Target, a RecA-superfamily ATPase of the KaiC/GvpD/RAD55 family from Natronorubrum (possibly one domain of it): MDGEPIDGVSSEASFGQTLAKLKRNGSNILIVGTDASELHTTLCRRLCGGVDAPSRYRLSITDSDSTTQPCTRSSIDAPAHTRTIDVTAATPSTRVAGDTSDQTSLKTLGIESNDAIEELEERADGFEPASLRVCLDCLQRLFEAQPRDDVFQFLHLLTARVDYYNGMGHYHLPLERTDELVRLLEPLFDVLVEIRSRRGTDEHRWQFQDEGTTTEWLAF

Starting design, a 65-residue minibinder: MRRLFRRFRNLEDFRREMRELFEEYRDDPKGFYRLGWEYGYRNPEARREMRELFREYIEFLFRRR

Predicted complex (target, then binder):
Amino acid sequence: MDGEPIDGVSSEASFGQTLAKLKRNGSNILIVGTDASELHTTLCRRLCGGVDAPSRYRLSITDSDSTTQPCTRSSIDAPAHTRTIDVTAATPSTRVAGDTSDQTSLKTLGIESNDAIEELEERADGFEPASLRVCLDCLQRLFEAQPRDDVFQFLHLLTARVDYYNGMGHYHLPLERTDELVRLLEPLFDVLVEIRSRRGTDEHRWQFQDEGTTTEWLAF
Amino acid sequence: MRRLFRRFRNLEDFRREMRELFEEYRDDPKGFYRLGWEYGYRNPEARREMRELFREYIEFLFRRR
Repeated sequence: MDGEPIDGVSSEASFGQTLAKLKRNGSNILIVGTDASELHTTLCRRLCGGVDAPSRYRLSITDSDSTTQPCTRSSIDAPAHTRTIDVTAATPSTRVAGDTSDQTSLKTLGIESNDAIEELEERADGFEPASLRVCLDCLQRLFEAQPRDDVFQFLHLLTARVDYYNGMGHYHLPLERTDELVRLLEPLFDVLVEIRSRRGTDEHRWQFQDEGTTTEWLAF
Repeated sequence: MRRLFRRFRNLEDFRREMRELFEEYRDDPKGFYRLGWEYGYRNPEARREMRELFREYIEFLFRRR
């Protein structure tokens, strides 16, 4: 029994079908929510896959000065399939051991991200759909330290590159869903995920931009 | 990429024509990457040159207008 929403229980089935479509075609996902750093980390792990997913190729763009950042905390030690870019000015990190870079400009970050993705693609000998996983957890730091237009341009390029490979990117911005910055960034993403911890319950809610639909609050 | 194939004699012609499109696609990197992908699908031997072109595009986008 299906078509237009019929019996009220179809929202989980529709969510599962939509998520499967996002994995087949790739997606860019903005994750928002304040006071929920552990939930950001949990969702980051789910979206990147664990060490048990050998056909996954991960780029993490993170701020290593903080142990609370989702990408830093969820980085899986599979060096052959993971590249990490550290945006801190003092000690930028890449997956090239011993490399110290003073690259903090958004042009440099854009080039490094592009090069890292191309290196992963060479290792994969071409990406299968959804095999490229990009994780970025330092957006707030970037907006605080860099011109807003440059950060937007970087994000536009990065999300477009993920789309190019039918990959999946997720981007953490620990702000309220109604924040001006979240609204500014919405056009770049296929999905917005709001997370919260409420009365001892950890929940997430998915908003699919192309369809204009929003799920109920779902338990973690 | 009808236009590019019609004029393409070598990879240099492809690179030149794509560079001429940087400004047109300044606000549409998804479209620019798609155009390059369609060319690369038809010409797998150009993959290295396409990667260099994409780096140039990124550098172009961060120049002041």

The site is a largely helical surface of the target, where nonpolar I111, F154, L157 and Y164 lie among charged residues such as K107, D115, E121, E122 and D163. The binder meets it with its second and third helices. Every residue numbered above 100 belongs to the target, and every replacement is made in the binder.

All structures and binding outcomes here come from prediction, not measurement. Each mutant is built from and compared with the reference, the best design so far, which is initially the starting design.

## Mutant 1: D27T

D27 sits in the loop before helix 2 and only grazes target H156. With threonine there, the design ranks far worse. T27 makes the same faint contact, so the interface does not explain the loss. The branched side chain may suit the loop's shape less well.

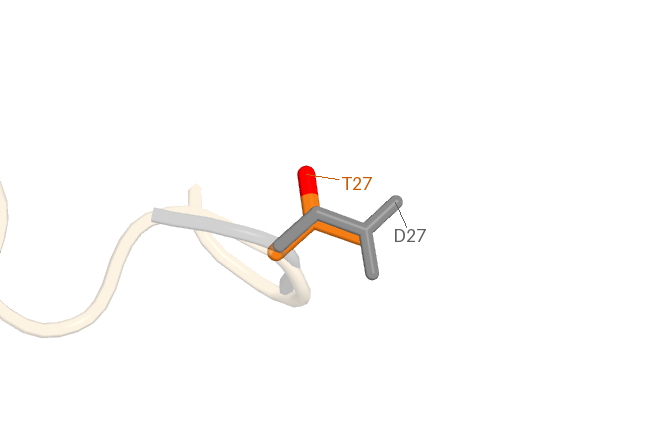
D27T, with no target residue near enough to draw; close-ups show old side chains in gray, new ones in orange and target residues in blue. The close-ups each come from a single predicted structure, whose polar contacts are dashed; only those that persist from model to model count as bonds in the text.

## Mutant 2: I58L

I58, in helix 3, packs against target I111, N114 and L157. The leucine mutant is a far poorer predicted binder and cannot be placed on the target with confidence. Since the two side chains are equal in size and similarly nonpolar, the position of the branch probably matters to the fit.

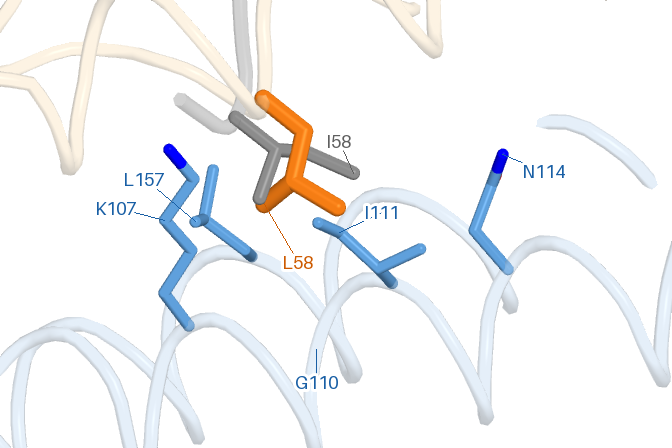
I58L beside target I111, N114 and L157.

## Mutant 3: P29Q+R47K+L61Q

P29 in helix 2 rests on target H156, L157 and A160. In helix 3, R47 forms a salt bridge with E121, and L61 packs on Q153 and L157. This combination ranks far worse, with no reliable binding arrangement. Two polar glutamines near L157 are a plausible cause, although the shorter lysine may contribute.

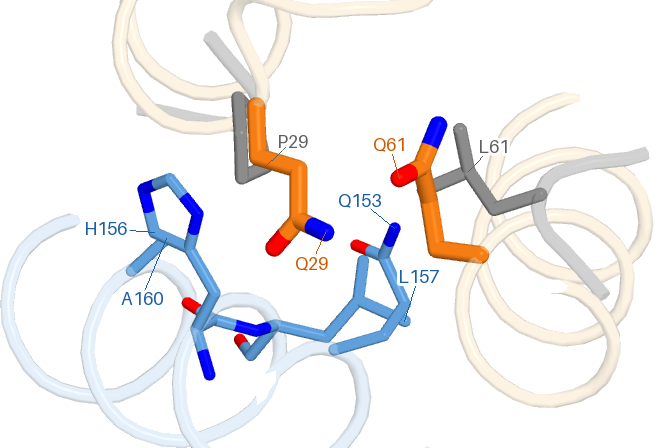
P29Q and L61Q overlaid on the reference pose, near target Q153, H156, L157 and A160.

## Mutant 4: F54L+R55F+F62A

All three positions lie in helix 3. F54 packs on target R161 and Y164, while R55 touches I111 and pairs with D115. F62 nestles among L106, K107, D150, Q153, F154 and L157. The result is a far poorer predicted binder whose placement is uncertain. Alanine would leave most of the F62 pocket empty, but another ring and a salt bridge are removed at the same time.

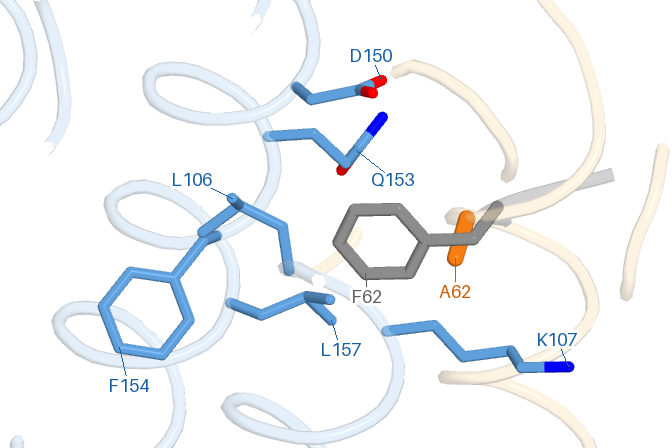
F62A overlaid on the reference pose, with target L106, K107, F154 and L157.

## Mutant 5: R26L+R51K+F62Q

R26, in a loop, brushes target Q153. R51 in helix 3 lies against E118 and forms salt bridges with E121 and E122, and F62 fills its pocket. The mutant ranks far below the reference and finds no dependable pose. Glutamine is probably a poor substitute for a ring, and lysine keeps arginine's charge without its broad hydrogen-bonding head. Their effects cannot be separated.

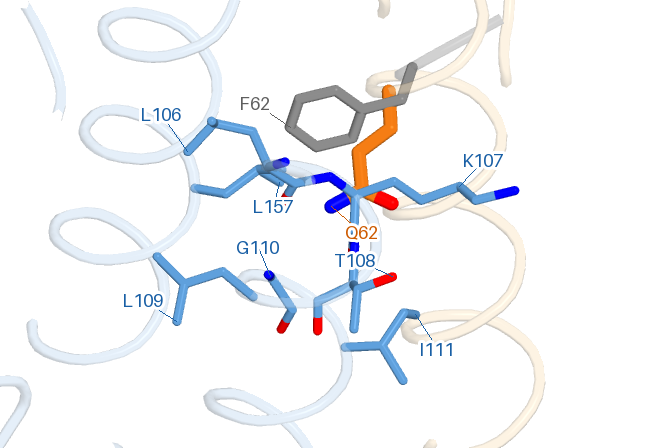
F62Q overlaid on the reference pose, near target L106, K107, I111 and L157.

## Mutant 6: R51L

Here R51, the partner of target E118, E121 and E122, is replaced alone. Predicted binding is far poorer, and no convincing complex emerges. Leucine can neither offset the charge of these glutamates nor hydrogen-bond to them, which suggests that this acidic patch needs a positive partner.

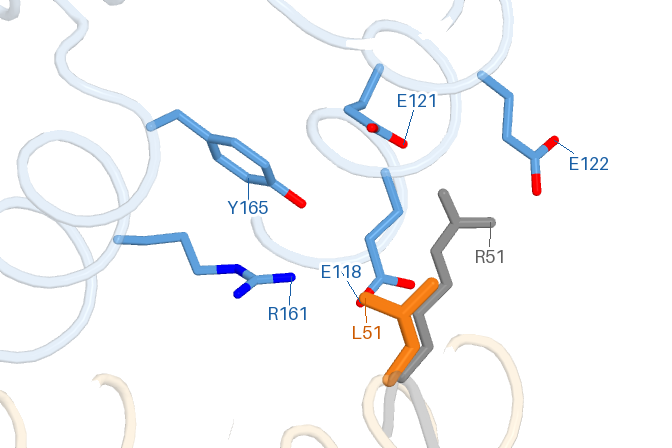
R51L overlaid on the reference pose, facing target E118, E121 and E122.

## Mutant 7: M50F+R55L+I58M

Along helix 3, M50 skims target Y164, R55 contacts I111 and D115, and I58 packs on I111, N114 and L157. Together the replacements rank far worse, leaving the pose in doubt. Loss of the D115 salt bridge, a changed shape at 58 or added bulk at 50 could each be responsible.

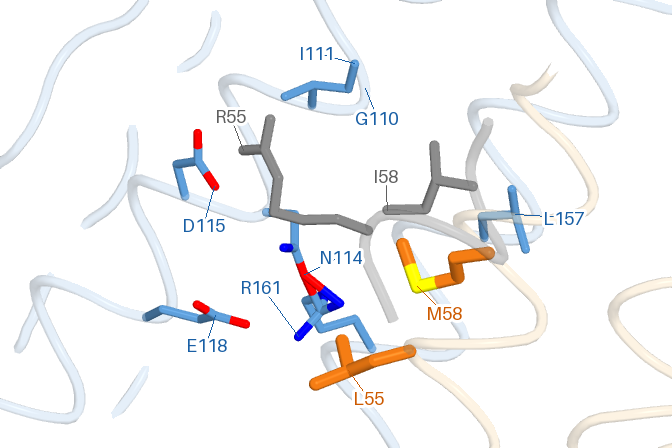
I58M and R55L with target I111, N114, D115 and L157.

## Mutant 8: F22G+E23P+R26I

F22 and E23, in helix 1, have no lasting contact with the target, and R26 only skirts Q153. This mutant is a far poorer predicted binder, without a trustworthy pose. The contacts offer little explanation. Glycine and proline both tend to destabilize helices, so the damage may be to the binder's own fold.

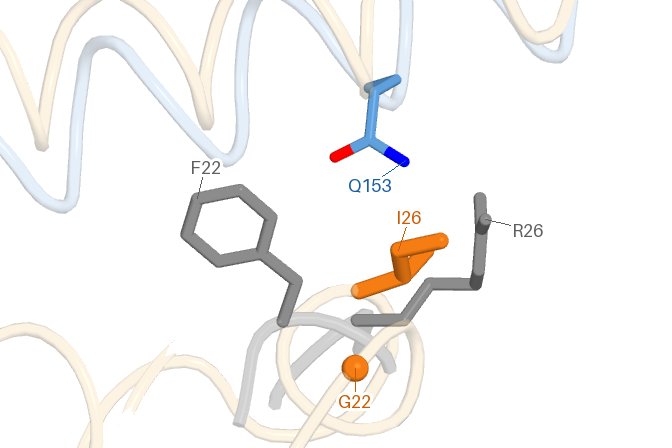
R26I and F22G overlaid on the reference pose, with target Q153.

## Mutant 9: P29N+K30V+Y33W

In helix 2, P29 touches target H156, L157 and A160, K30 forms a salt bridge with D163, and Y33 packs on A160, R161 and Y164. The design ranks far worse and has no well-defined placement. Valine cannot pair with D163, asparagine makes a nonpolar contact polar, and tryptophan may crowd the space around A160. Any of these could contribute.

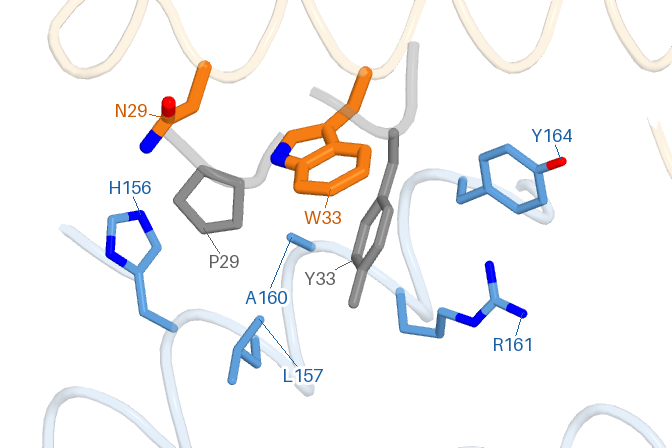
Y33W and P29N overlaid on the reference pose, with target H156, L157, A160, R161 and Y164.

## Mutant 10: P29V+M50V+F62M

P29 and F62 both contact target L157, the latter from within its pocket, while M50 lies at the fringe of Y164. A far poorer predicted binder results, with an unresolved pose. All three new residues are nonpolar, so hydrophobicity alone appears insufficient. Methionine lacks the flat face of phenylalanine, and valine is a weak helix former.

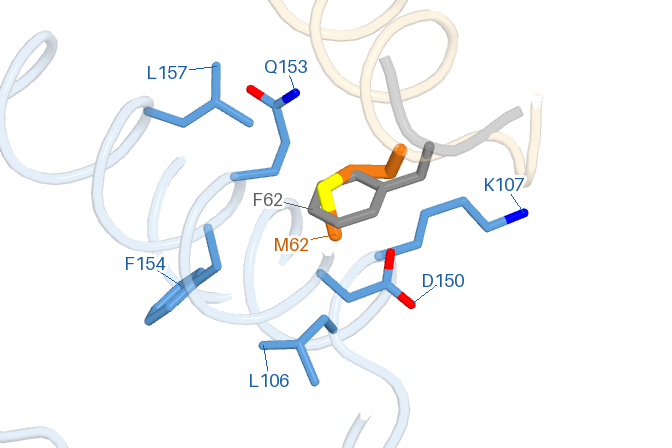
F62M overlaid on the reference pose, among target L106, K107, F154 and L157.

## Mutant 11: Y33W+Y57I+F62H

Three aromatic residues change: Y33 against target A160, R161 and Y164, Y57 against L157, and F62 in its pocket. The mutant ranks far worse, and its position on the target is uncertain. Histidine may be too small and polar for the pocket, though the other two replacements could matter as much.

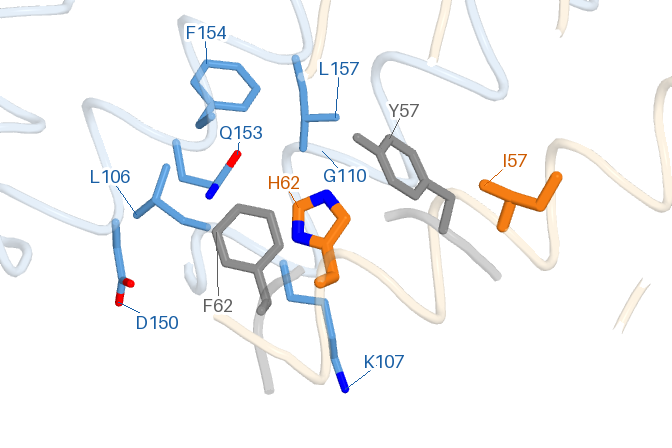
F62H and Y57I overlaid on the reference pose, near target L106, F154 and L157.

## Mutant 12: Y57V

Y57 in helix 3 packs on target L157. Valine at this position makes a far poorer predicted binder, with no credible pose. It may be too short to cover L157 or to support neighboring binder residues, a limitation that the earlier isoleucine would share.

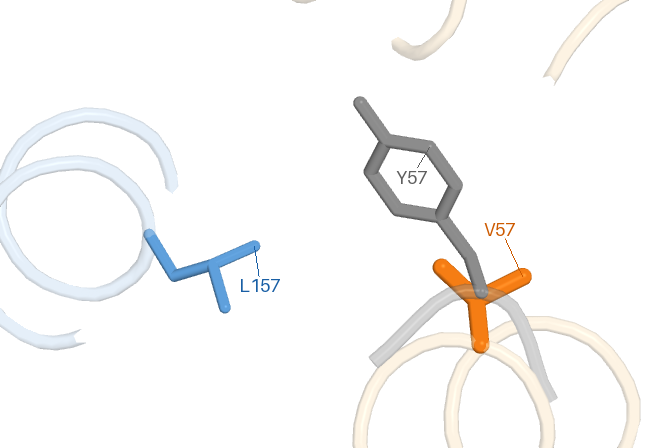
Y57V overlaid on the reference pose, beside target L157.

## Mutant 13: R26I+W37K+N43Y

R26 grazes target Q153, W37 in helix 2 packs on Y164, and the loop residue N43 has no steady target contact. The mutant ranks better and becomes the reference.

K37 still packs on Y164 and adds a hydrogen bond to its backbone. I26 remains marginal, Y43 stays clear of the target, and P29 loses contact with A160. Lysine plausibly helps by laying its carbon chain along the ring while its amine reaches a carbonyl, but the gain belongs to the three replacements jointly. R26I was also present in mutant 8, which points to F22G+E23P as the likelier trouble there.

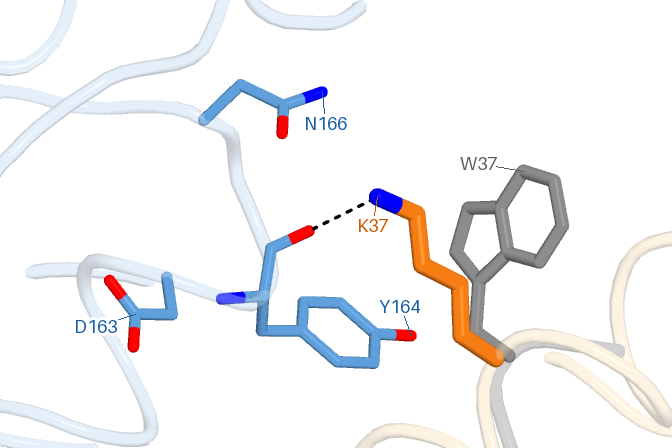
W37K beside target D163, Y164 and N166.

## Mutant 14: K37S

K37 packs on target Y164 and hydrogen-bonds to its backbone. The serine version ranks far worse and cannot be positioned reliably. Tryptophan and lysine both reach Y164, whereas serine is probably too short.

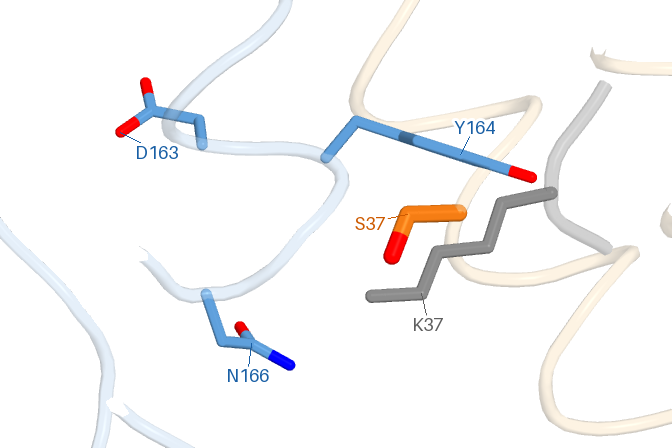
K37S with target D163, Y164 and N166.

## Mutant 15: I26V+D27N+R64M

I26 and D27 lightly touch target Q153 and H156, respectively, and R64 in helix 3 makes no persistent contact. This design ranks about the same, so the reference is kept. V26 and N27 remain peripheral, and M64 does not engage the target. Asparagine's acceptance here, unlike threonine's earlier, hints that shape matters more than charge at 27, although the backgrounds differ.

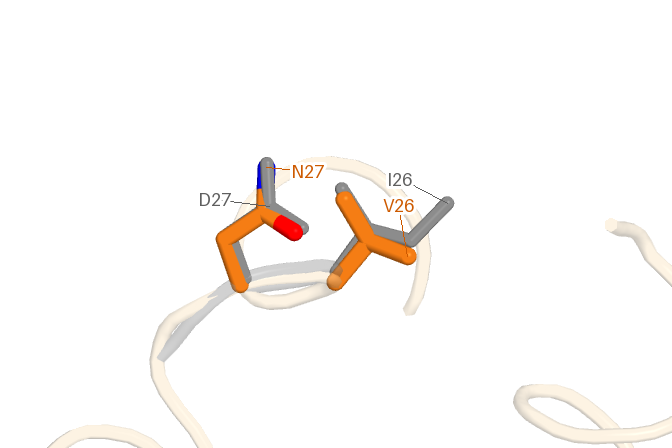
I26V and D27N, with no target residue close enough to be drawn.

## Mutant 16: F62E

F62 contacts target L106, K107, D150, Q153, F154 and L157. With glutamate instead, the design is a far poorer predicted binder.

E62 retains only the contact with K107. Binder I58 also loses I111 and L61 loses Q153, and new contacts from K30 to H156 and from K37 to N166 do not compensate. A carboxylate probably fits badly among nonpolar side chains and next to D150. This single replacement supports the suspicion, raised by the earlier combinations, that the pocket prefers a large nonpolar ring.

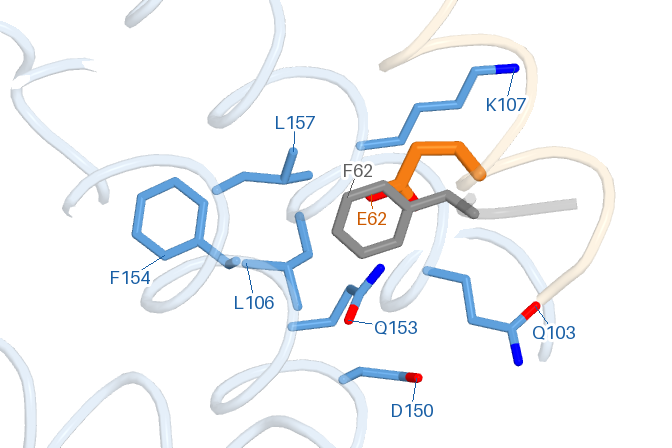
F62E among target L106, K107, D150, Q153, F154 and L157.

## Mutant 17: G40H

G40, in helix 2, has no side chain and no steady contact with the target. The histidine mutant is a better predicted binder and takes over as the reference.

H40 both packs on target Y164 and hydrogen-bonds to it. Binder K30 gains contacts with H156 and T159 and a hydrogen bond to the L188 backbone, while K37 loses its bond to the Y164 backbone and E59 slips off K107. A polar ring seems well matched to tyrosine, and replacing glycine may also steady the helix.

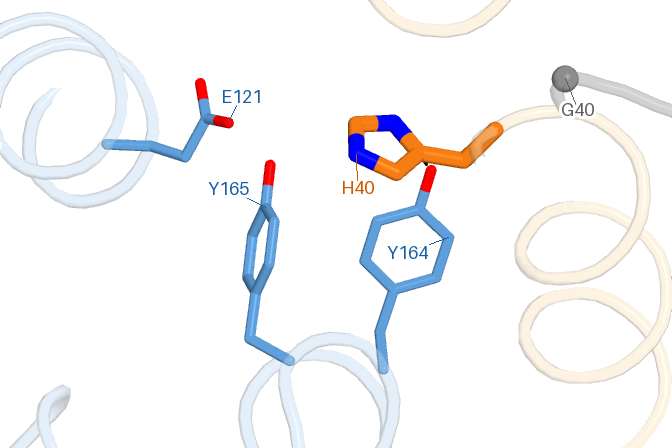
G40H near target E121, Y164 and Y165.

## Mutant 18: M50L+E59L+R63D

In helix 3, M50 grazes target Y164, E59 now only brushes K107 and I111, and R63 has no stable contact. The combination ranks better and is carried forward.

L59 packs on K107 and I111, and D63 forms a salt bridge with K107, while L50 stays marginal. Binder R51 gains packing on E122, and I58 loses contact with G110. The likely benefit is that leucine covers the carbon chain of K107 while aspartate meets its charge, though no replacement is tested alone.

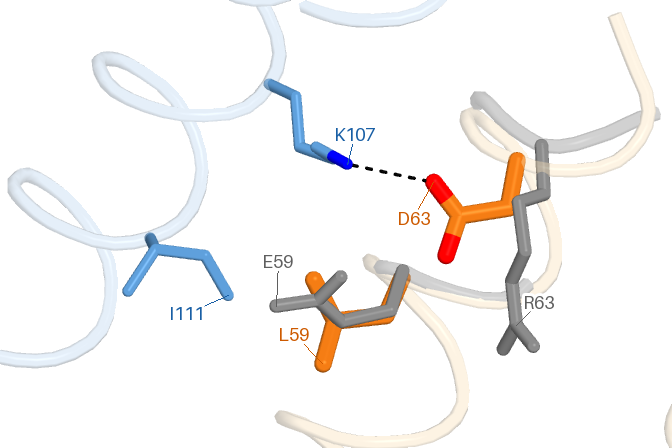
E59L and R63D with target K107 and I111.

## The resulting design

The best design overall is mutant 18, which carries R26I+W37K+G40H+N43Y+M50L+E59L+R63D. It ranks far better than the start, and its interface is predicted with confidence.

Final sequence: MRRLFRRFRNLEDFRREMRELFEEYIDDPKGFYRLGKEYHYRYPEARRELRELFREYILFLFDRR

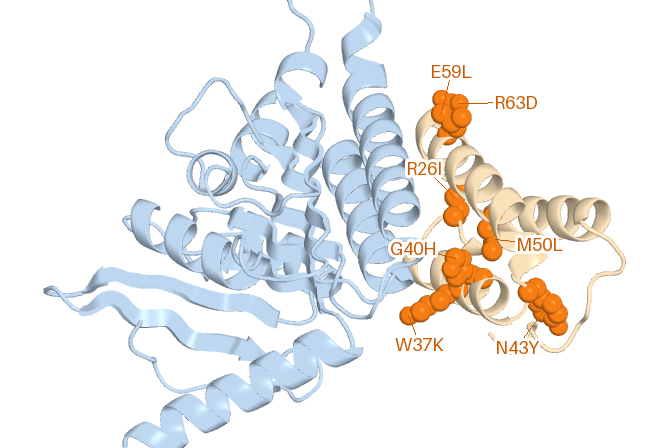
The final complex, with the target in pale blue, the binder in pale orange and side chains that differ from the start as orange spheres.

## What this target wants

The predictions favor a closely fitted nonpolar center on binder helix 3: phenylalanine at 62 in the pocket lined by target L106, F154 and L157, isoleucine at 58 between I111 and L157, and tyrosine at 57 over L157. P29 and L61 add to this packing. Target Y164 is best surrounded by binder Y33 and F54, a long side chain such as lysine at 37, and histidine at 40.

Around this center, the modelled interface matches charges. Binder R51 faces target E118, E121 and E122, R55 pairs with D115, K30 with D163, and R65 with D149 and D150. Target K107 is met by L59 and D63. The evidence is firmest at 37, 40, 51, 57, 58 and 62, the interface positions that were changed singly.

The predictions disfavor glutamate at 62, short side chains at 37 or 57, and leucine at 51 or even at 58. Away from the main contacts, they also argue against threonine at 27 and, less directly, helix-breaking residues in helix 1.